# Antibody Fv variants against a HicB-like antitoxin domain protein

The target was the HicB-like antitoxin of toxin-antitoxin system domain-containing protein: MKNLTFPIAIEPGSADHAFGVIVPDIPGCYAAGDTLEEAYANAKEAIEAHLDVLLDEGLPIPARRTLQEHRRNPDYADFTWGLVATRNIPALKKAVRINISLPEALVQEIDAYAQARGMSRSAFLALAAEHEMAEA

The starting Fv, with heavy (HC) and light (LC) chains each numbered sequentially: VH: EVQLVQSGAEVKKPGSSVKVSCKASGGTFSDDIISWVRQAPGQGLEWMGVITIIYGRTDYAQKFQGRVTITADESTSTAYMELSSLRSEDTAVYYCARGLPGSASLDLDYWGQGTLVTVSS VL: NFMLTQPHSVSESPGKTVTISCTRSSGKIRYSYVQWYQQRPGSAPTTVIYRNKERPSGVPDRFSGSIDSSSNSASLTISGLKTEDEADYYCQSVDDNFRYIVFGGGTKLTVL

Co-folded model of the target and the binder:
Amino acid sequence: MKNLTFPIAIEPGSADHAFGVIVPDIPGCYAAGDTLEEAYANAKEAIEAHLDVLLDEGLPIPARRTLQEHRRNPDYADFTWGLVATRNIPALKKAVRINISLPEALVQEIDAYAQARGMSRSAFLALAAEHEMAEA
Amino acid sequence: EVQLVQSGAEVKKPGSSVKVSCKASGGTFSDDIISWVRQAPGQGLEWMGVITIIYGRTDYAQKFQGRVTITADESTSTAYMELSSLRSEDTAVYYCARGLPGSASLDLDYWGQGTLVTVSS
Amino acid sequence: NFMLTQPHSVSESPGKTVTISCTRSSGKIRYSYVQWYQQRPGSAPTTVIYRNKERPSGVPDRFSGSIDSSSNSASLTISGLKTEDEADYYCQSVDDNFRYIVFGGGTKLTVL
């Protein structure tokens, strides 16, 4: 499996603000740094932390757009663009919405177990599936 | 034009729960980041938590962790804040406010009108 | 977690200039943006400065914001002070991971 790659937009630093990083494909994901190199490193950590939360909660990531598509956005005209590769996170490559049928009592047990551990139903199901498949 | 319209004032007893609604209009709700902020009488602004609507992620201030639940319903463009185990100290005006999703500033550019919640025996 | 410390109150005469400080207790203030909100009695807050120094449409240019990285602080400056500027003012920023919003304690501005 290959690392996931995310475009990042880097706002130039100034006297009153460090380099700022926006990850357009991950709303709410930001980073900063005193140098461009620090901003890149901090962006990688921020992206991985956000993806870890999405995995733990079974939440989807938004569809990724290309760097070329993002560079057309005039709001970022003064920004420097880059690409950040994450560690391999295969469970978050693409989330899809599915409809399933499970016994009601089982669903209640799943929800109780997940809530006690601060995770969603979807996070539990994804983790359980990955765990079962790994035991081969 | 973005507008945030909140539900009406409520009077609650200690130990009960309150659920305040915040209906958004004039924008794309799924792009929104909605914070909840409260203000006790004569006191300052206190951030309670946030929901990132597009994937339903919540982050709560430590003080409210375990008592607050923030949710959203995209079909009605409405965010909700539920505060449980109410105490007299929870008497406050509760605001919803929108954060700008494409900005690292996390500024709150539009505010609801506020909802007074009074907790009294 | 960190705190944003503001003076409890400031006062000044009409036509003069006032500056309200906002000092960050830990982490670097320059790593995130500072916003300033005005709140009149009985009303929701409204933004007067965002992204350290930017004014929303409709906010007069006598409102300005600045950052002093060496003192780890932000300032709201209101020149040409008017009686309608009498309000509470709050600074706001975010934690180092951009997850948690923090408000300053608020400053009551009195125009004498």

All structures and binding effects described here were computed, and none was measured experimentally.

## HC Y to R at position 55, A to V at 104

HC Y55 hydrogen-bonded to the target's P27 backbone and lay against P27, L54 and P62; HC A104 touched target Y30. The variant was predicted to be deleterious. HC V104 added target I22, but HC R55 only grazed the hydrophobic patch, probably a poor home for a charge.

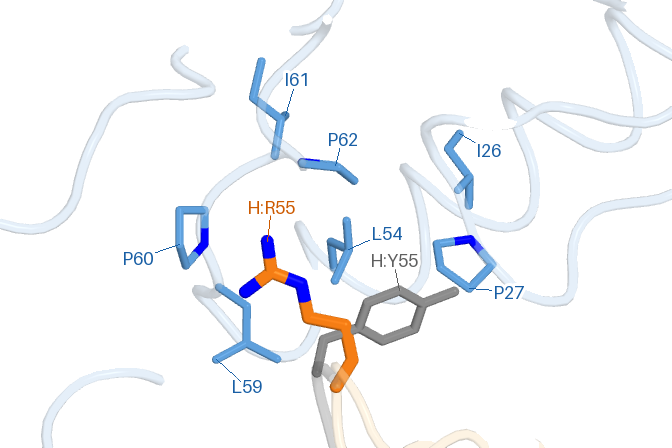
HC Y to R at position 55 near target P27, L54 and P62, with the old side chain gray, the new orange and the target blue. The close-ups each come from a single predicted structure, whose polar contacts are dashed; some don't hold up in repeat predictions, and the text doesn't count them.

## HC I to D at position 33, G to N at 102

HC I33 brushed target G28 and Y30, and the HC G102 backbone hydrogen-bonded to target Y76. Predicted to be beneficial, this variant became the parent. HC D33 made no stable contact, while the HC N102 backbone bonded to target Y30, perhaps seating the loop better.

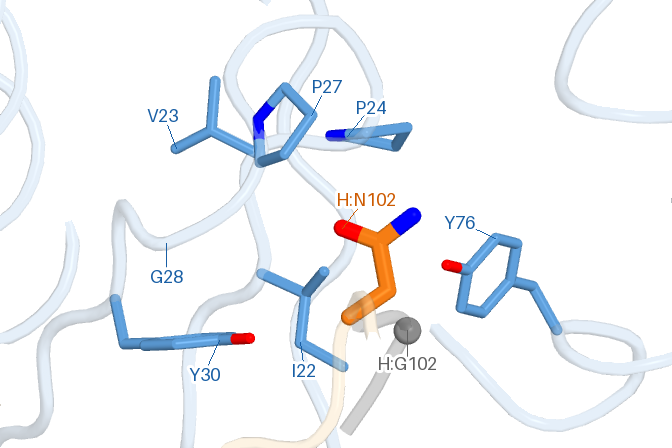
HC G to N at position 102, near target Y30 and Y76.

## HC R to D at position 57, A to I at 104

HC R57 hydrogen-bonded to target H50 and leaned on V53; HC A104 met target Y30. The prediction was strongly deleterious. No reliable binding pose emerged, so the charge reversal was only a suspect.

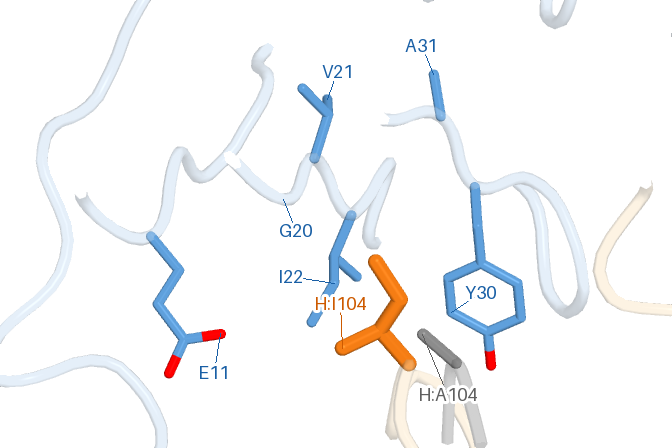
HC A to I at position 104, near target I22 and Y30.

## HC N to K at position 102, D to T at 107; LC Y to R at 31

HC N102 bonded to target Y30, and HC D107 had no regular partner. LC Y31 covered target A18 and A32 through D34, hydrogen-bonding to D34. Together the mutations were predicted to be neutral. HC K102 formed a salt bridge with target D75, possibly offsetting the smaller footprint of LC R31, which kept only target A32.

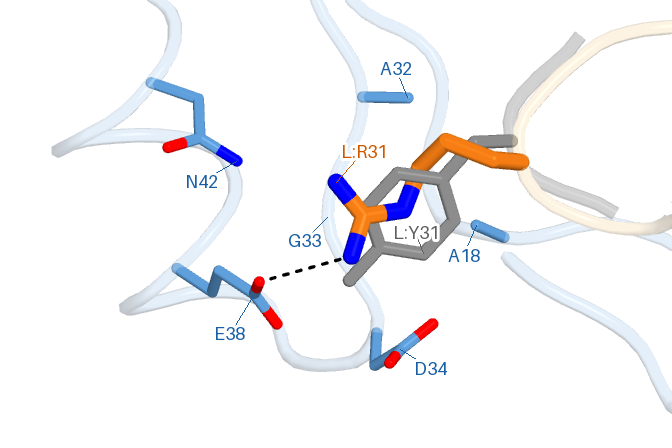
LC Y to R at position 31, near target A32 and D34.

## LC R to K at position 30, F to P at 98

LC R30 engaged target S14, H17 and A18 and formed a salt bridge with D34; LC F98 rested on target Y30 and A31. This pair was predicted to be deleterious. Lysine kept the bridge but lost the bond to target S14, and proline did not replace the aromatic packing. Either loss could have mattered.

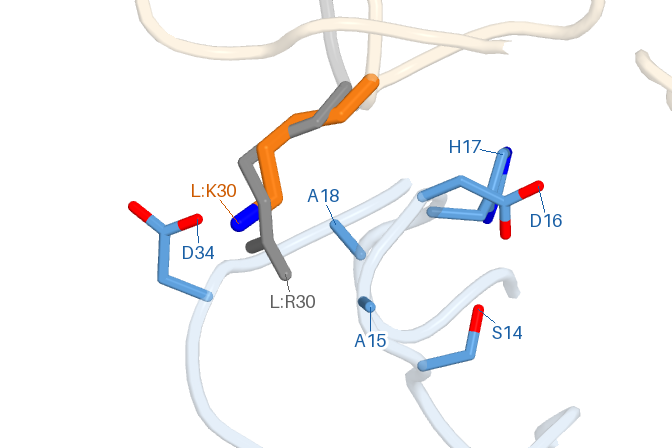
LC R to K at position 30, near target S14 and D34.

## HC Y to F at position 55, L to Y at 106; LC K to R at 28

HC Y55 sat on target P27, L54 and P62, HC L106 touched target Y30, and LC K28 paired with target D34. The variant was predicted to be strongly deleterious. All those contacts survived, and HC Y106 added a hydrogen bond to the target's G28 backbone, leaving the result unexplained.

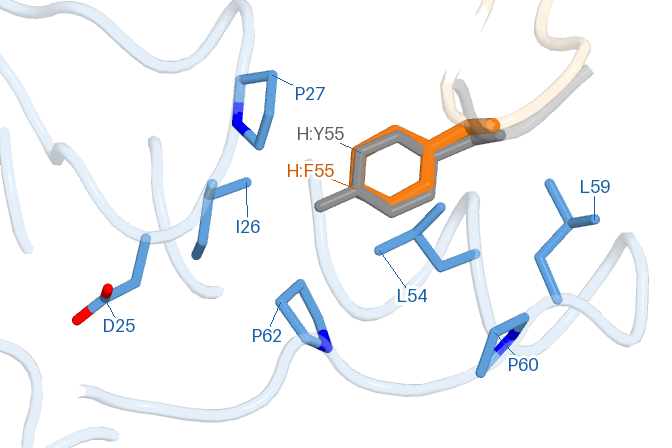
HC Y to F at position 55, near target P27, L54 and P62.

## HC P to M at position 101; LC R to Y at 30

HC P101 skimmed target Y30, while LC R30 held the target's S14 backbone and D34 carboxylate. A deleterious effect was predicted. HC M101 gained contacts with target P27 and Y30, but LC Y30 traded the salt bridge for a hydrogen bond, and LC Y31 released target D34. The poorer pairing with that acid may have outweighed the gains.

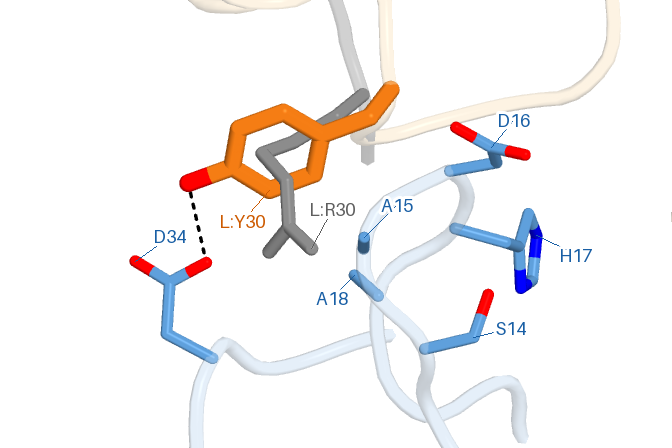
LC R to Y at position 30, near target H17 and D34.

## HC T to I at position 52, A to P at 104; LC Y to S at 31

HC T52 had no stable contact, HC A104 touched target Y30, and LC Y31 spread over target A18 and A32 through D34. The combination was predicted to be neutral. HC I52 and LC S31 made only glancing contacts, while HC P104 reached target I22, perhaps compensating for the missing tyrosine.

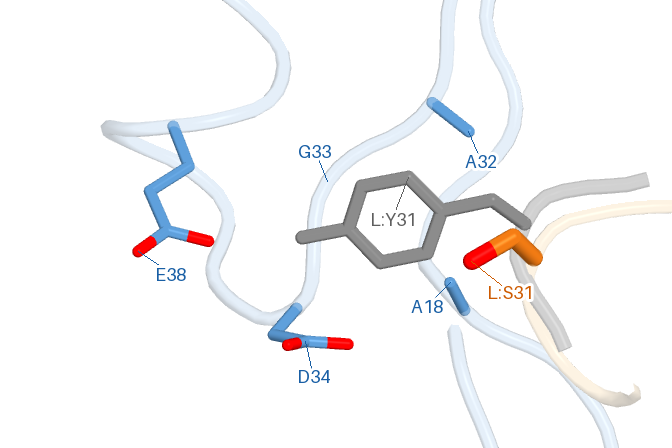
LC Y to S at position 31, near target A18 and A32.

## HC R to K at position 57, N to V at 102, S to D at 103

HC R57 contacted target H50 and V53, and the backbones of HC N102 and S103 bonded to target Y30. These mutations were predicted to be strongly deleterious. The modeled pose was too uncertain to assign a cause.

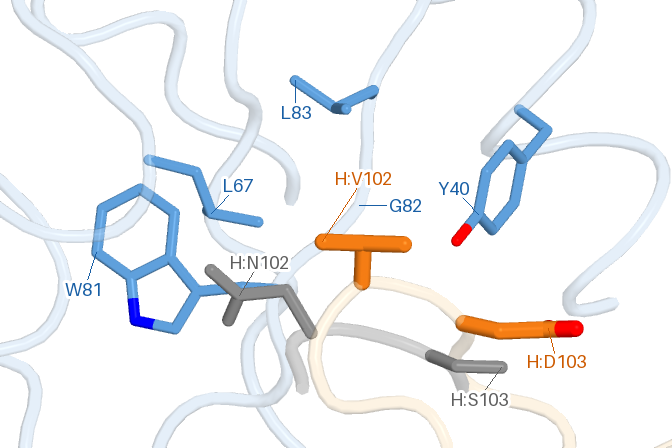
HC N to V at position 102 and S to D at 103 near target Y40 and W81, with the parent superposed on the new pose.

## HC Y to L at position 55, G to L at 56, R to V at 57

HC Y55 occupied the hydrophobic patch, HC G56 had no consistent contact, and HC R57 bonded to target H50. The prediction was deleterious. HC L55 and V57 scarcely met the target, and HC L56 found no partner. Valine cannot supply arginine's hydrogen bond, which plausibly contributed.

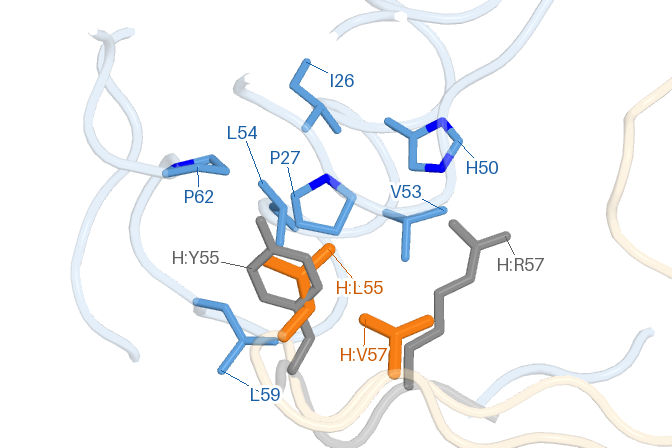
HC Y to L at position 55 and R to V at 57, near target P27, H50 and V53.

## HC L to Y at position 100, A to W at 104; LC Y to R at 31

HC L100 lacked a stable contact, HC A104 touched only target Y30, and LC Y31 lay on target A18 and A32 through D34. The variant was predicted to be beneficial and was carried forward. HC W104 spanned target F19, G20, I22 and Y30 and hydrogen-bonded to E11. HC Y100 remained unengaged, and LC R31 bonded to the target's A32 backbone. The indole, offering the strands both a broad face and an NH donor, seemed the likeliest contributor, although it was not tested alone.

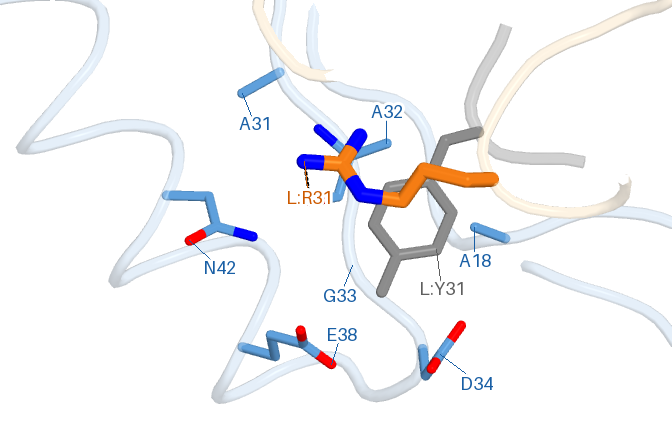
LC Y to R at position 31, near target A32 and E38.

## HC D to I at position 33, Y to L at 55

In this parent, HC D33 grazed target Y30, and HC Y55 touched target P27 and P62. The pair was predicted to be beneficial, giving a new parent. HC L55 added target L54, while the restored HC I33 stayed peripheral. Elsewhere, HC Y100 and N102 gained hydrogen bonds to target D75. Leucine may have fitted the patch better in this setting, with HC R57 intact beside it.

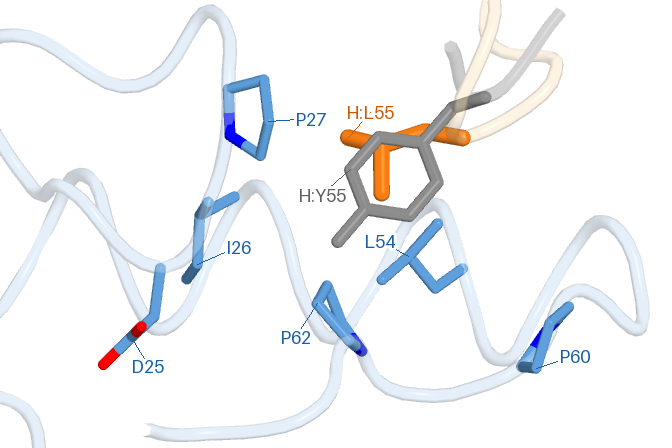
HC Y to L at position 55, near target P27, L54 and P62.

## HC N to K at position 102, W to T at 104

HC N102 now hydrogen-bonded to target D75 and Y76, and HC W104 covered the strands. Replacing both was predicted to be deleterious. HC K102 formed a salt bridge with target D75, and HC T104 kept a bond to target E11 but lost F19 and I22. Polar contacts apparently could not make up for the lost packing.

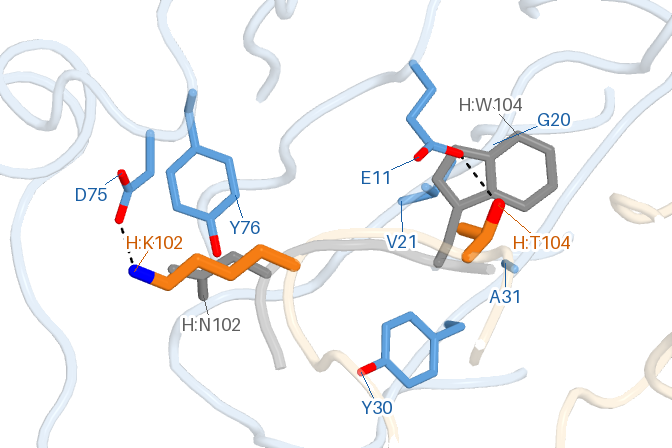
HC W to T at position 104 and N to K at 102, near target E11, Y30 and D75.

## HC L to E at position 55, P to I at 101, W to V at 104

HC L55 lay on the hydrophobic patch, the HC P101 backbone bonded to target Y30, and HC W104 bridged target E11 and the adjoining strands. The variant was predicted to be deleterious. HC I101 added target P27, but HC E55 abandoned the patch to bond with target H50, and HC V104 retained only target I22 and Y30. Reduced nonpolar burial was a likely cost.

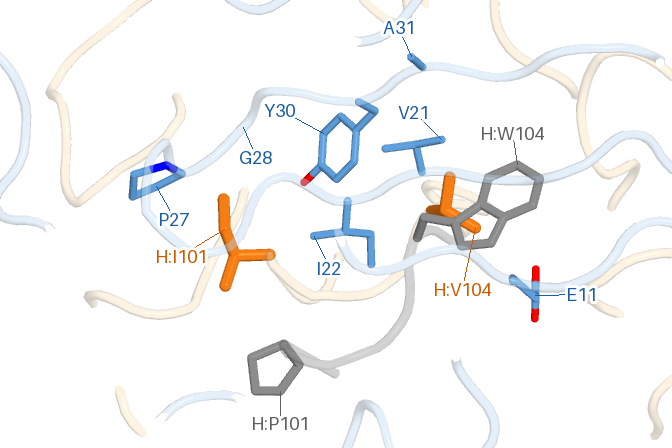
HC W to V at position 104 and P to I at 101, near target I22, P27 and Y30.

## HC I to L at position 54, W to I at 104

HC I54 touched target P27; HC W104 engaged target E11, F19, G20, I22 and Y30. The predicted effect was deleterious. HC L54 preserved its contact, whereas HC I104 lost target E11 and F19, and the loop's bonds to target D75 disappeared. Hydrophobicity alone seemed insufficient to replace the indole.

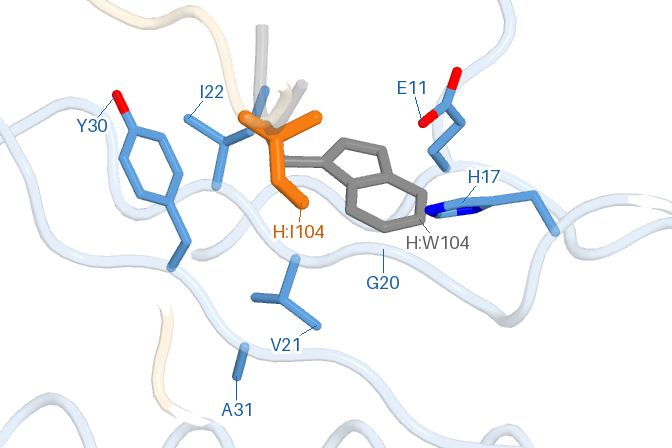
HC W to I at position 104, near target E11, I22 and Y30.

## HC L to Y at position 55, W to A at 104

HC L55 contacted target P27, L54 and P62, while HC W104 lay across the strands. Returning both to their starting residues was predicted to be strongly deleterious. HC Y55 still covered the patch, but HC A104 reached only target Y30, suggesting that the missing indole was the larger loss.

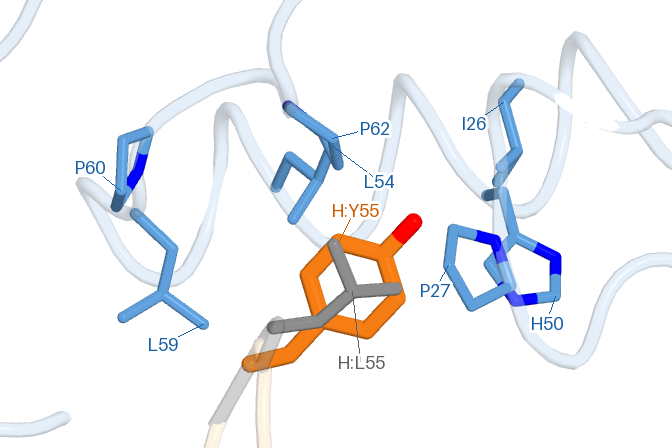
HC L to Y at position 55, near target P27, H50 and L54.

## HC R to K at position 57; LC R to Q at 31

HC R57 hydrogen-bonded to target H50, and LC R31 touched target A32 and by now formed a salt bridge with E38. This variant was predicted to be deleterious. HC K57 packed against the target helix without the hydrogen bond, and uncharged LC Q31 lost the bridge. Either polar interaction could have accounted for the difference.

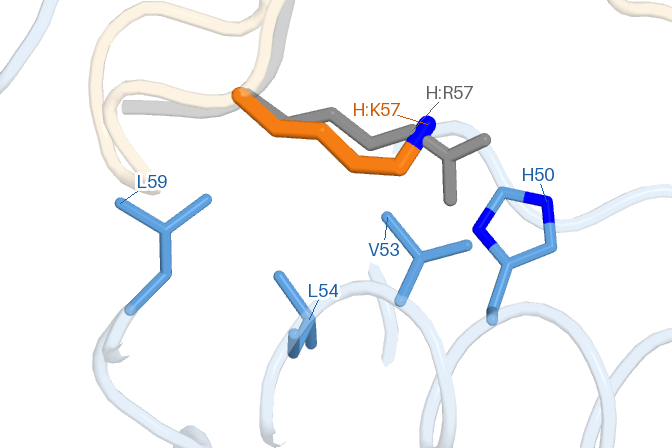
HC R to K at position 57 near target H50 and V53, with the parent superposed on the new pose.

## The final design and what the predictions favored

The best design carried HC L55, Y100, N102 and W104 with LC R31. It was predicted to be far better than the start, with a confidently modeled interface.

Its sequence: VH: EVQLVQSGAEVKKPGSSVKVSCKASGGTFSDDIISWVRQAPGQGLEWMGVITIILGRTDYAQKFQGRVTITADESTSTAYMELSSLRSEDTAVYYCARGYPNSWSLDLDYWGQGTLVTVSS VL: NFMLTQPHSVSESPGKTVTISCTRSSGKIRRSYVQWYQQRPGSAPTTVIYRNKERPSGVPDRFSGSIDSSSNSASLTISGLKTEDEADYYCQSVDDNFRYIVFGGGTKLTVL

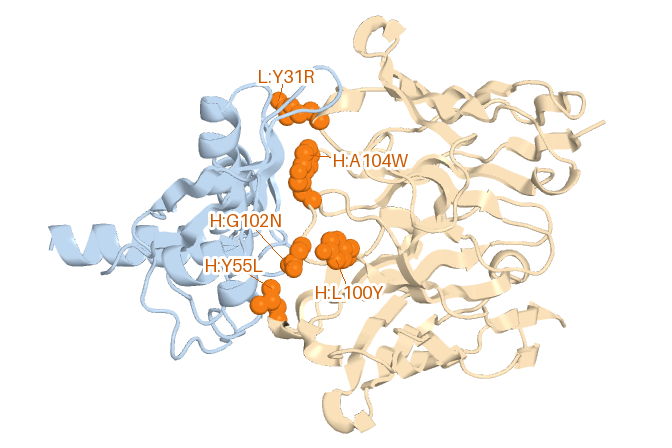
The final complex, with the target pale blue, the binder pale orange and side chains differing from the start as orange spheres.

The predictions favored tryptophan at HC 104, packing across the target's strands and donating a hydrogen bond to E11. They also favored leucine at HC 55 on target P27, L54 and P62, arginine at HC 57 reaching target H50, and hydrogen-bonding side chains at HC 100 and 102 facing target D75. LC K28, R30, R31 and R51 supplied positive charges for target D34, E38 and E11, while LC F98 provided aromatic packing beside target Y30.

Variants fared worse in the predictions when they put a charge at HC 55, shrank HC W104, or replaced HC R57 or LC R30, even with lysine. Because the mutations always came in groups, each of these preferences remained an inference.